Engineer: The target is a bacterial demethylase, possibly just one domain of it. Its site is made of loops, strands and helices, with many aromatic and acidic side chains. The binder is an antibody Fv, numbered sequentially along each chain.

Target: MNKSLSDDWRRHGQEKYLKGAKLIARDYNPYKPGWDHDHCAFCGDTFSMNEGDIKQGYSTIDSYYWICNQCYDDFKDEFEWQIEDMKE

Starting design: VH: QVQLVQSGAEVKKPGSSVKVSCKASGYTDDFFDLSWVRQAPGQGLEYLGYIQTYTDSPNYNEKFKGRVTITADKSTSTAYMELSSLRSEDTAVYYCARGLGPRGGYFELDVWGQGTMVTVSS VL: DVVMTQSPLSLPVTLGQPASISCRSSQSLLYRDRNFLFNWFQQRPGQSPRRLIYKVSNRDSGVPDRFSGSGSGTDFTLKISRVEAEDVGVYYCMQFLQGPATFGQGTKLEIK

In silico complex, binder last:
Amino acid sequence: MNKSLSDDWRRHGQEKYLKGAKLIARDYNPYKPGWDHDHCAFCGDTFSMNEGDIKQGYSTIDSYYWICNQCYDDFKDEFEWQIEDMKE
Amino acid sequence: QVQLVQSGAEVKKPGSSVKVSCKASGYTDDFFDLSWVRQAPGQGLEYLGYIQTYTDSPNYNEKFKGRVTITADKSTSTAYMELSSLRSEDTAVYYCARGLGPRGGYFELDVWGQGTMVTVSS
Amino acid sequence: DVVMTQSPLSLPVTLGQPASISCRSSQSLLYRDRNFLFNWFQQRPGQSPRRLIYKVSNRDSGVPDRFSGSGSGTDFTLKISRVEAEDVGVYYCMQFLQGPATFGQGTKLEIK
């Protein structure tokens, strides 16, 4: 469990735009019309309404970035994420 | 419909630099991630890196780190790839293509520019 | 880097006959039983590459149904059920699960 995240293949500079971000735990909802799927910002796994894809996880407030549950758990301490309890 | 239009062919000397542009058109809202891929004559495809235009955040294939710089200008919907310290083996067609950032979405190299031939010779 | 190995590298085919292209990755592209980050591209002579198949088996819009993709883990296949003259070109597989994205060497399809 204590593997070095600095060597993790999922790392590609996300700290520049996701460190300290506020996230919402929520069901997947596309960023805007015509945007029918997204990828986890770390592992690239697919969020969509299609069978076999991820249906819930964490998003930024504007829903532009999505993070799957596993990557959230793996990176949350390093990235200092704050969870918003949002009702929309 | 999104189109990617690249700058024209370049002939360069070894040791110099080249900067290729890629202008997106038909885009109505958000700028999207743009990747750069090259193809040496008669050879396969090689990935260079991408830029997330939403956050102006580039990412590079480590093979080219230190020689490649990827930037974007949101006001003109244009991305740029600059390759420095050119060598003859950098002779290739350079393509921009939509996608492959962490936000890639369904944009996984689904739209390609026409390509820019860069010839490096003495 | 993940190495993508295509076979064959040259594929002469008689018009109307099937064609099959294999792509093998040096590492499994499965991650927690999720969709594969694996695409197929076609490059016709003198043209830019064009995406044909995304997520292993999904045809892009405008791609004829004679094209199909399949596979899992390390072994992937592109099939053309009946080769037509416009299918001439080079076909590339690509993975983007692990950075950097990498392509196979290409398979040149020709009409014999």

Analyst: All structures and binding effects here are predictions, and none is measured.

Engineer: What does heavy Q52Y do in CDR-H2?

Analyst: It is predicted to impair binding. Heavy Gln52 rests against target Tyr17 and hydrogen-bonds to it and to target Tyr65. A bulky ring may not fit there, but the variant has no reliable pose to confirm that.

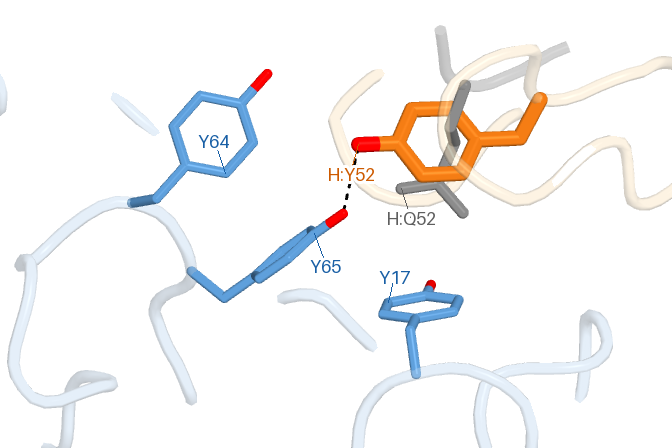
Heavy Q52Y, with the old side chain gray, the new one orange, and target Tyr17, Tyr64 and Tyr65 blue. These views use one predicted model apiece and draw its polar contacts as dashes; the description keeps to bonds found in a majority of the models.

Engineer: And heavy E108Y, in CDR-H3?

Analyst: That variant is less likely to bind, by the model. Heavy Glu108 has no consistent target contact in the starting design, and the variant's placement is uncertain, so contacts don't explain the loss.

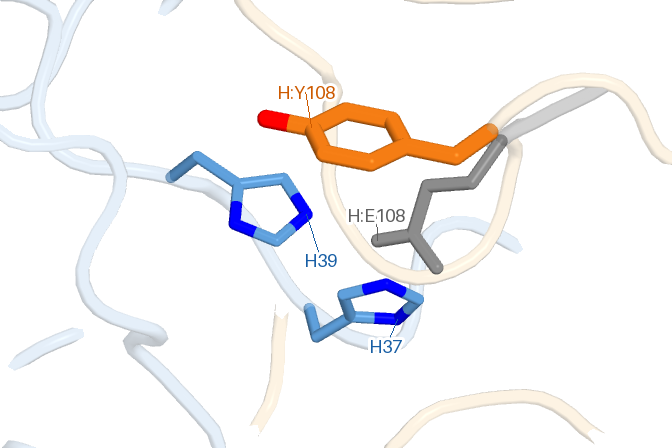
Heavy E108Y laid onto the earlier design's pose, near target His37 and His39.

Engineer: What about light Q98G, in CDR-L3?

Analyst: It is predicted to improve binding and becomes the current lead. Light Gln98 lies against target Trp9, which glycine only grazes. Elsewhere, heavy Tyr50 gains a hydrogen bond to target His12, heavy Asn59 packs against that histidine, and heavy Pro102 meets target Trp35, while heavy Tyr106 leaves target His37. Removing the side chain may let the antibody settle differently.

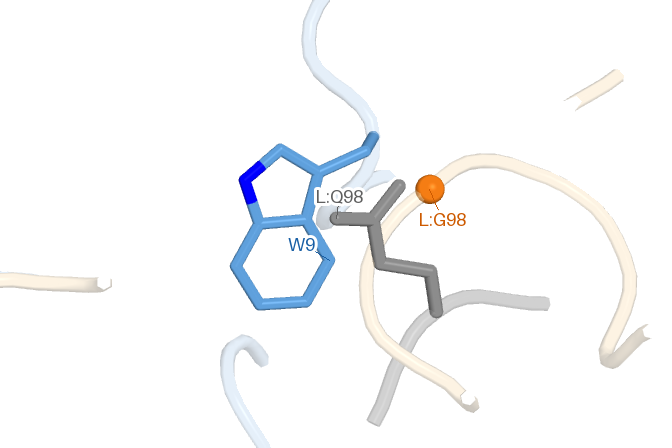
Light Q98G beside target Trp9.

Engineer: How do heavy Y54A and N59S fare together?

Analyst: They are predicted to impair binding severely. In CDR-H2, Tyr54 hydrogen-bonds to target Asp62 and contacts target Tyr64 and Tyr65, while heavy Asn59 bonds to the backbone of target His12. Shorter side chains probably cannot reach these partners, but no dependable pose emerges, and neither mutation can be blamed alone.

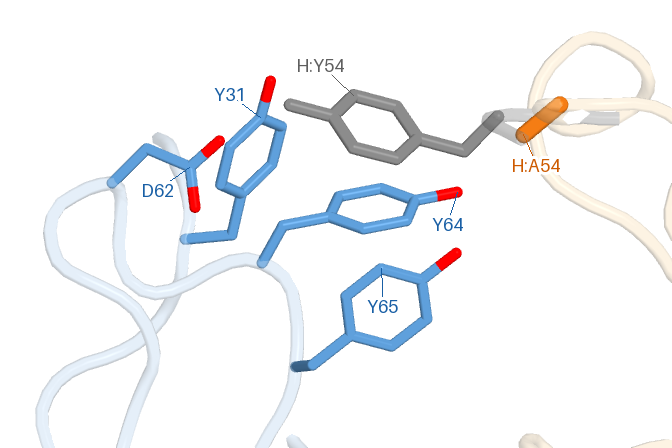
Heavy Y54A among target Tyr31, Asp62, Tyr64 and Tyr65.

Engineer: What happens with heavy E108I?

Analyst: Binding is less likely, by the model. In the current lead, heavy Glu108 now hydrogen-bonds to target His37 and His39. Isoleucine's side chain cannot do that and finds no stable contact, suggesting that these histidines favor a hydrogen-bond acceptor of glutamate's shape.

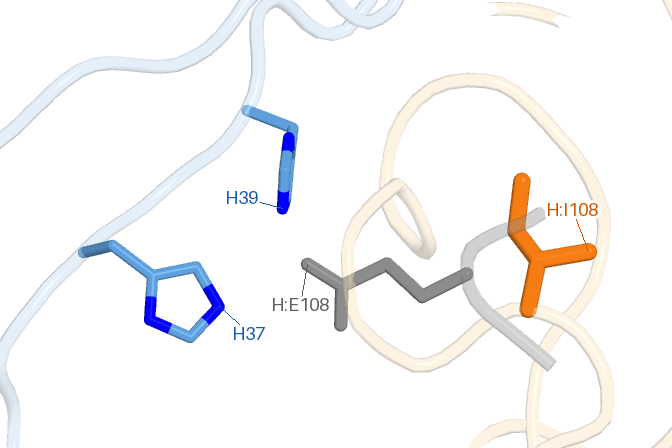
Heavy E108I with target His37 and His39.

Engineer: And light G99W, in CDR-L3?

Analyst: This mutation is predicted to impair binding. Tryptophan reaches target His12 where glycine has no lasting contact, but heavy Asn59 loses its packing there and light Phe36 leaves target Cys43. The large ring may displace more useful contacts than it adds.

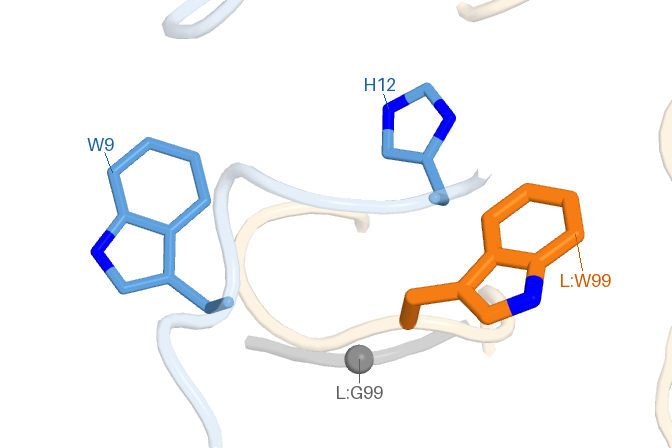
Light G99W near target Trp9 and His12.

Engineer: What comes of heavy S57N with heavy P102G?

Analyst: The pair is predicted to improve binding, and both join light Q98G in the current lead. Heavy position 57 shifts its packing from target Tyr17 to Lys16. In CDR-H3, Pro102 leans on target Trp35, whereas Gly102 hydrogen-bonds backbone to backbone with target His37, and heavy Arg103 does likewise with target His39. Glycine's flexibility and free backbone NH plausibly allow this pairing, though this step cannot separate the mutations.

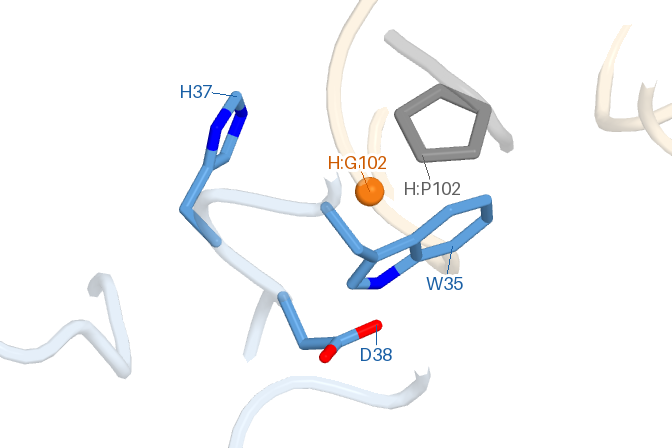
Heavy P102G, with the old binder laid onto the new pose, near target Trp35, His37 and Asp38.

Engineer: How about heavy G102P with heavy R103K?

Analyst: By the model, that design is less likely to bind. Proline trades the bonds to target His37 for contact with target Trp35. Lysine keeps arginine's salt bridge to target Asp38, but the hydrogen bonds to the backbones of target His39 and Ser63 disappear. Either mutation could be responsible.

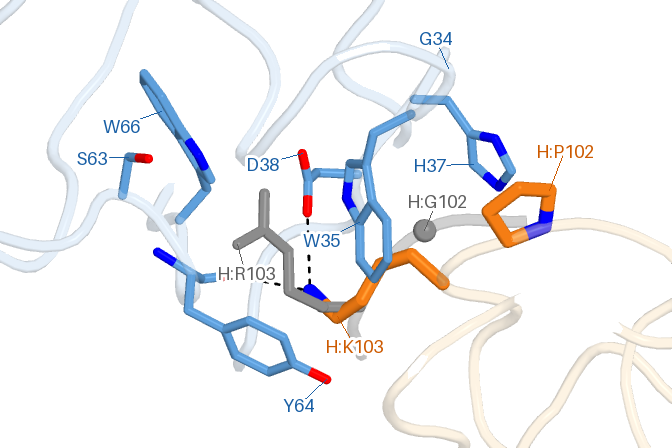
Heavy R103K and G102P with target Trp35, His37, Asp38, Ser63 and Tyr64.

Engineer: And heavy G102P alone?

Analyst: It is predicted to impair binding. Proline again touches target Trp35, and the backbone pairing with target His37 and His39 is lost. Because heavy Asn57 stays, this step isolates a benefit of glycine over proline.

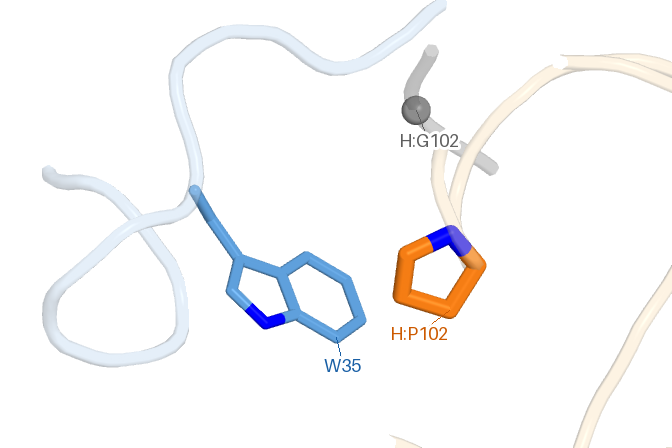
Heavy G102P beside target Trp35, with the old binder laid onto the new pose.

Engineer: What do heavy Y106F and light R34L do?

Analyst: Together they make binding less likely, by the model. In CDR-H3, phenylalanine sits against target His12, which tyrosine only brushes. In CDR-L1, leucine gives up arginine's salt bridge to target Asp45, although light Lys55 picks up that partner. The lost charge may be the cost, but neither mutation is tested alone.

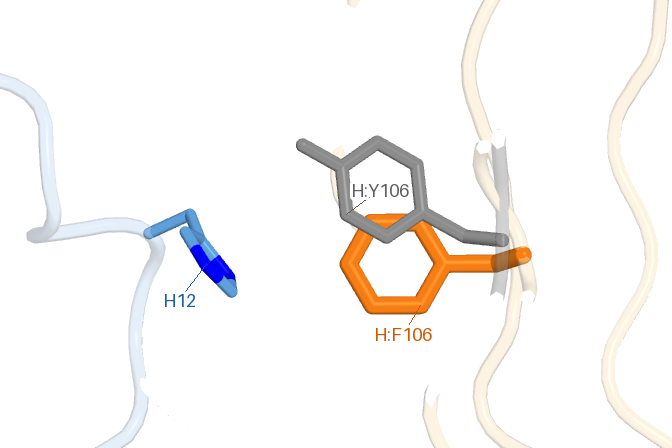
Heavy Y106F beside target His12.

Engineer: What about heavy R103I?

Analyst: It is predicted to impair binding. Isoleucine keeps the backbone bonds to target Asp38 and His39 and still contacts target Tyr64, but loses the salt bridge to Asp38 and the packing against target Tyr31 and Trp35. This aromatic, acidic patch seems to suit a long side chain with a positive tip.

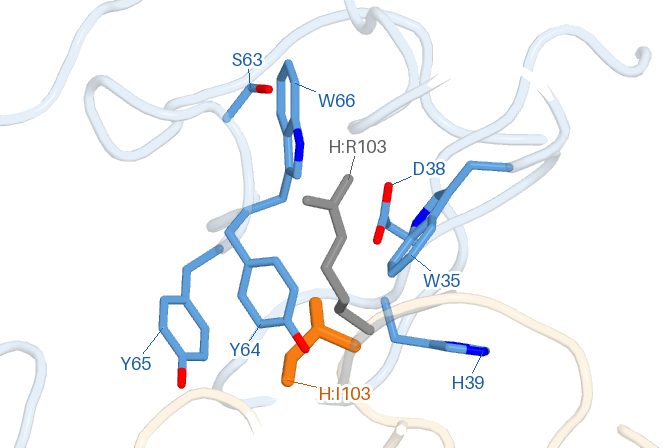
Heavy R103I among target Trp35, Asp38, His39, Tyr64 and Tyr65.

Engineer: How does heavy Y54R fare?

Analyst: The variant is more likely to bind, by the model, and becomes the current lead. Arginine preserves tyrosine's packing against target Tyr64 and Tyr65 while replacing the hydrogen bond to target Asp62 with a salt bridge. That pairing appears to outweigh losses elsewhere, including the salt bridge from heavy Asp29 to target Lys32.

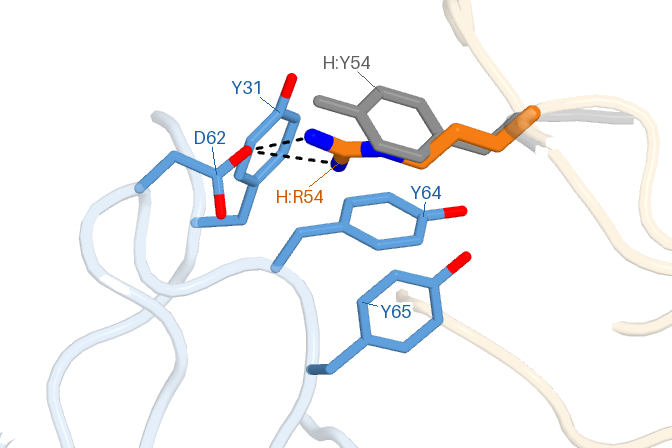
Heavy Y54R with target Tyr31, Asp62, Tyr64 and Tyr65.

Engineer: And heavy T55P with light L37Y?

Analyst: They are predicted to impair binding greatly. Heavy Thr55 rests on target Tyr17, and light Leu37 on target Trp9. Proline could distort CDR-H2 and tyrosine could crowd CDR-L1, but the variant cannot be placed reliably, and the cause remains unresolved.

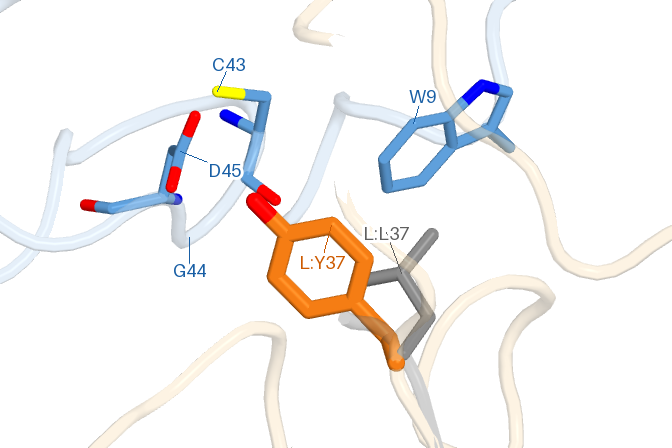
Light L37Y laid onto the earlier design's pose, near target Trp9, Cys43, Gly44 and Asp45.

Engineer: What follows from heavy R54V with light F36H?

Analyst: Binding becomes far less likely, by the model, with no trustworthy pose. Valine cannot reproduce arginine's salt bridge to target Asp62. In CDR-L1, Phe36 covers target Gly44 and Asp45, a surface that may suit the more polar histidine less well. Either mutation, or both, could matter.

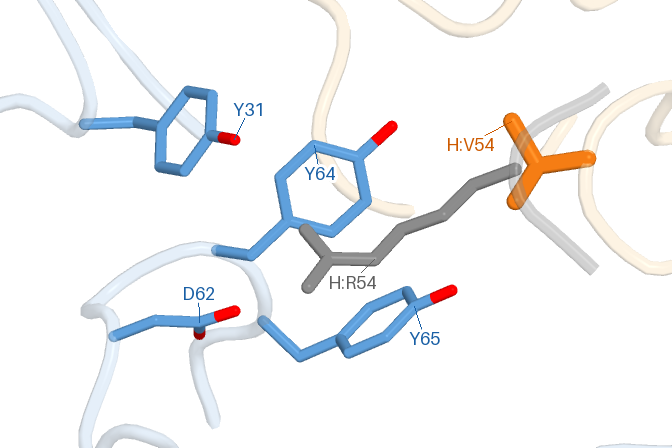
Heavy R54V near target Tyr31, Asp62, Tyr64 and Tyr65.

Engineer: What does light F36R do by itself?

Analyst: It is predicted to impair binding sharply. Despite the nearby target Asp45, arginine finds no settled contact. Light Arg34 also loses its salt bridge to that aspartate, and heavy Gly101 its backbone bond with target Asp36. A flat, nonpolar ring over target Gly44 seems more useful than another positive charge.

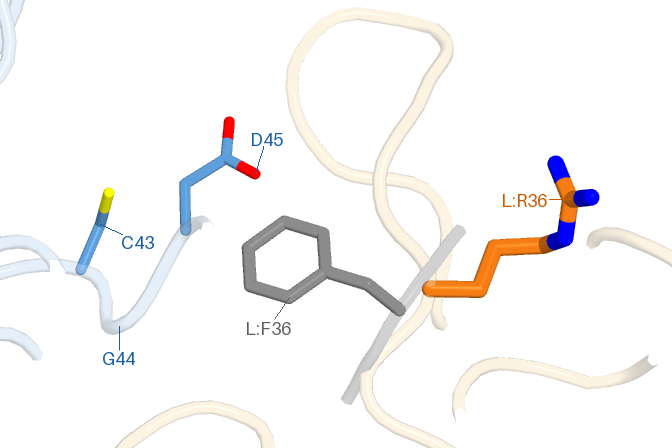
Light F36R with target Cys43, Gly44 and Asp45.

Engineer: And heavy F31D, in CDR-H1?

Analyst: This design is much less likely to bind, by the model. Both side chains touch target Tyr64, though heavy Gly101 loses its bond with target Asp36. Other bonds form, so contacts alone don't explain so large a drop. Aspartate may be poorly suited to lying against an aromatic ring on an acidic target.

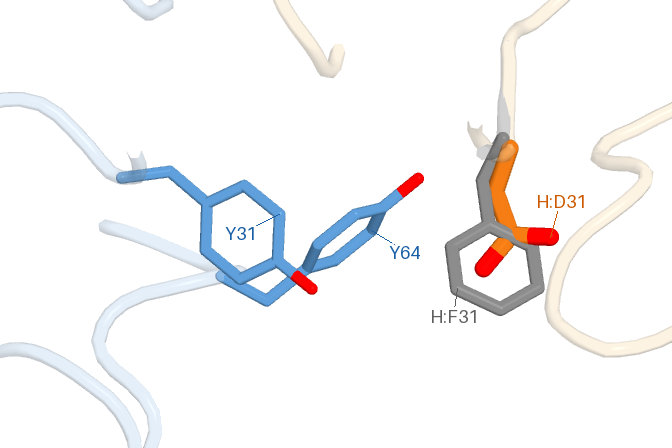
Heavy F31D beside target Tyr31 and Tyr64.

Engineer: How about heavy R54Y with light F36K?

Analyst: The combination is predicted to impair binding strongly. Tyrosine returns to a hydrogen bond with target Asp62, undoing the earlier gain. Lysine forms a salt bridge with target Asp45 but leaves target Gly44. Given light F36R, losing the ring probably contributes too, despite the new charge pair.

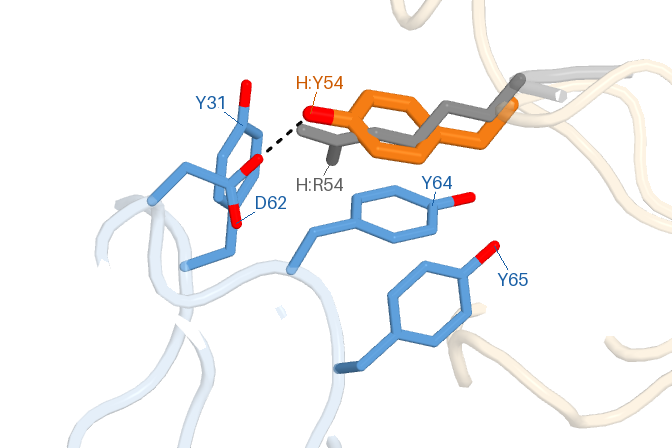
Heavy R54Y among target Tyr31, Asp62, Tyr64 and Tyr65.

Engineer: What about heavy R103K with heavy Y106W?

Analyst: Binding is less likely, by the model. Lysine still contacts target Trp35 and Tyr64 and bonds to the latter's backbone, but lacks the bonds that heavy Arg103 now makes to the backbones of target His37 and His39. Heavy Gly101 also loses target Asp36. Tryptophan meets target His12, as tyrosine does in the current lead. Disturbed backbone pairing is a plausible cause, though neither mutation is isolated.

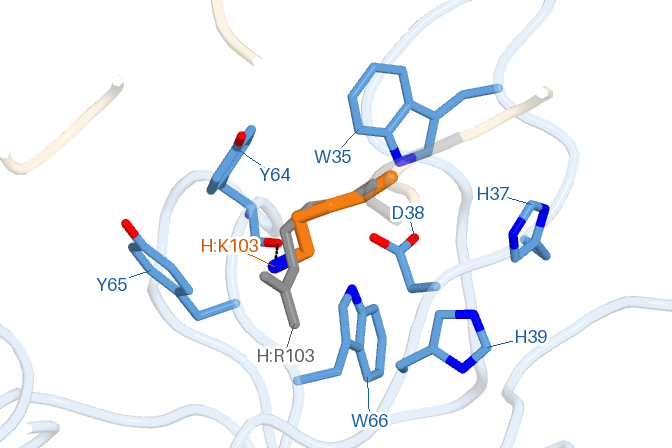
Heavy R103K with target Trp35, His37, Asp38, His39, Tyr64 and Tyr65.

Engineer: Which design comes out best overall?

Analyst: The one carrying light Q98G and heavy Y54R, S57N and P102G. By the model, it is far more likely to bind than the starting design, with moderate confidence in its interface.

Final design: VH: QVQLVQSGAEVKKPGSSVKVSCKASGYTDDFFDLSWVRQAPGQGLEYLGYIQTRTDNPNYNEKFKGRVTITADKSTSTAYMELSSLRSEDTAVYYCARGLGGRGGYFELDVWGQGTMVTVSS VL: DVVMTQSPLSLPVTLGQPASISCRSSQSLLYRDRNFLFNWFQQRPGQSPRRLIYKVSNRDSGVPDRFSGSGSGTDFTLKISRVEAEDVGVYYCMQFLGGPATFGQGTKLEIK

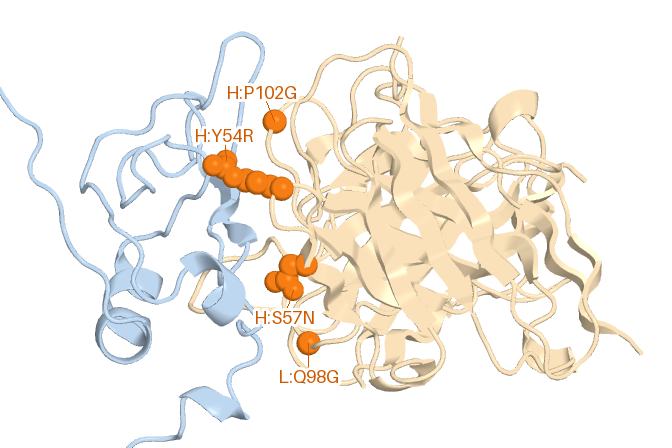
The whole final complex, with the target pale blue, the binder pale orange, and side chains that differ from the start as orange spheres.

Engineer: So what does this target want from a binder?

Analyst: The predictions favor arginine at heavy 54, reaching target Asp62 across Tyr64 and Tyr65, and at heavy 103, against target Trp35 and the same tyrosines. They favor glycine at heavy 102, apparently letting CDR-H3 pair with the target backbone, and glutamate at heavy 108 for target His37 and His39. Phenylalanine is preferred at heavy 31 against target Tyr64 and at light 36 over target Gly44, with glutamine at heavy 52 beside target Tyr17. Light Arg34 at target Asp45 and light Leu37 at target Trp9 look worth keeping, though that evidence comes from paired mutations.

The predictions argue against proline at heavy 102, charged replacements for either phenylalanine, and added bulk at heavy 52 or at the glycines in light positions 98 and 99.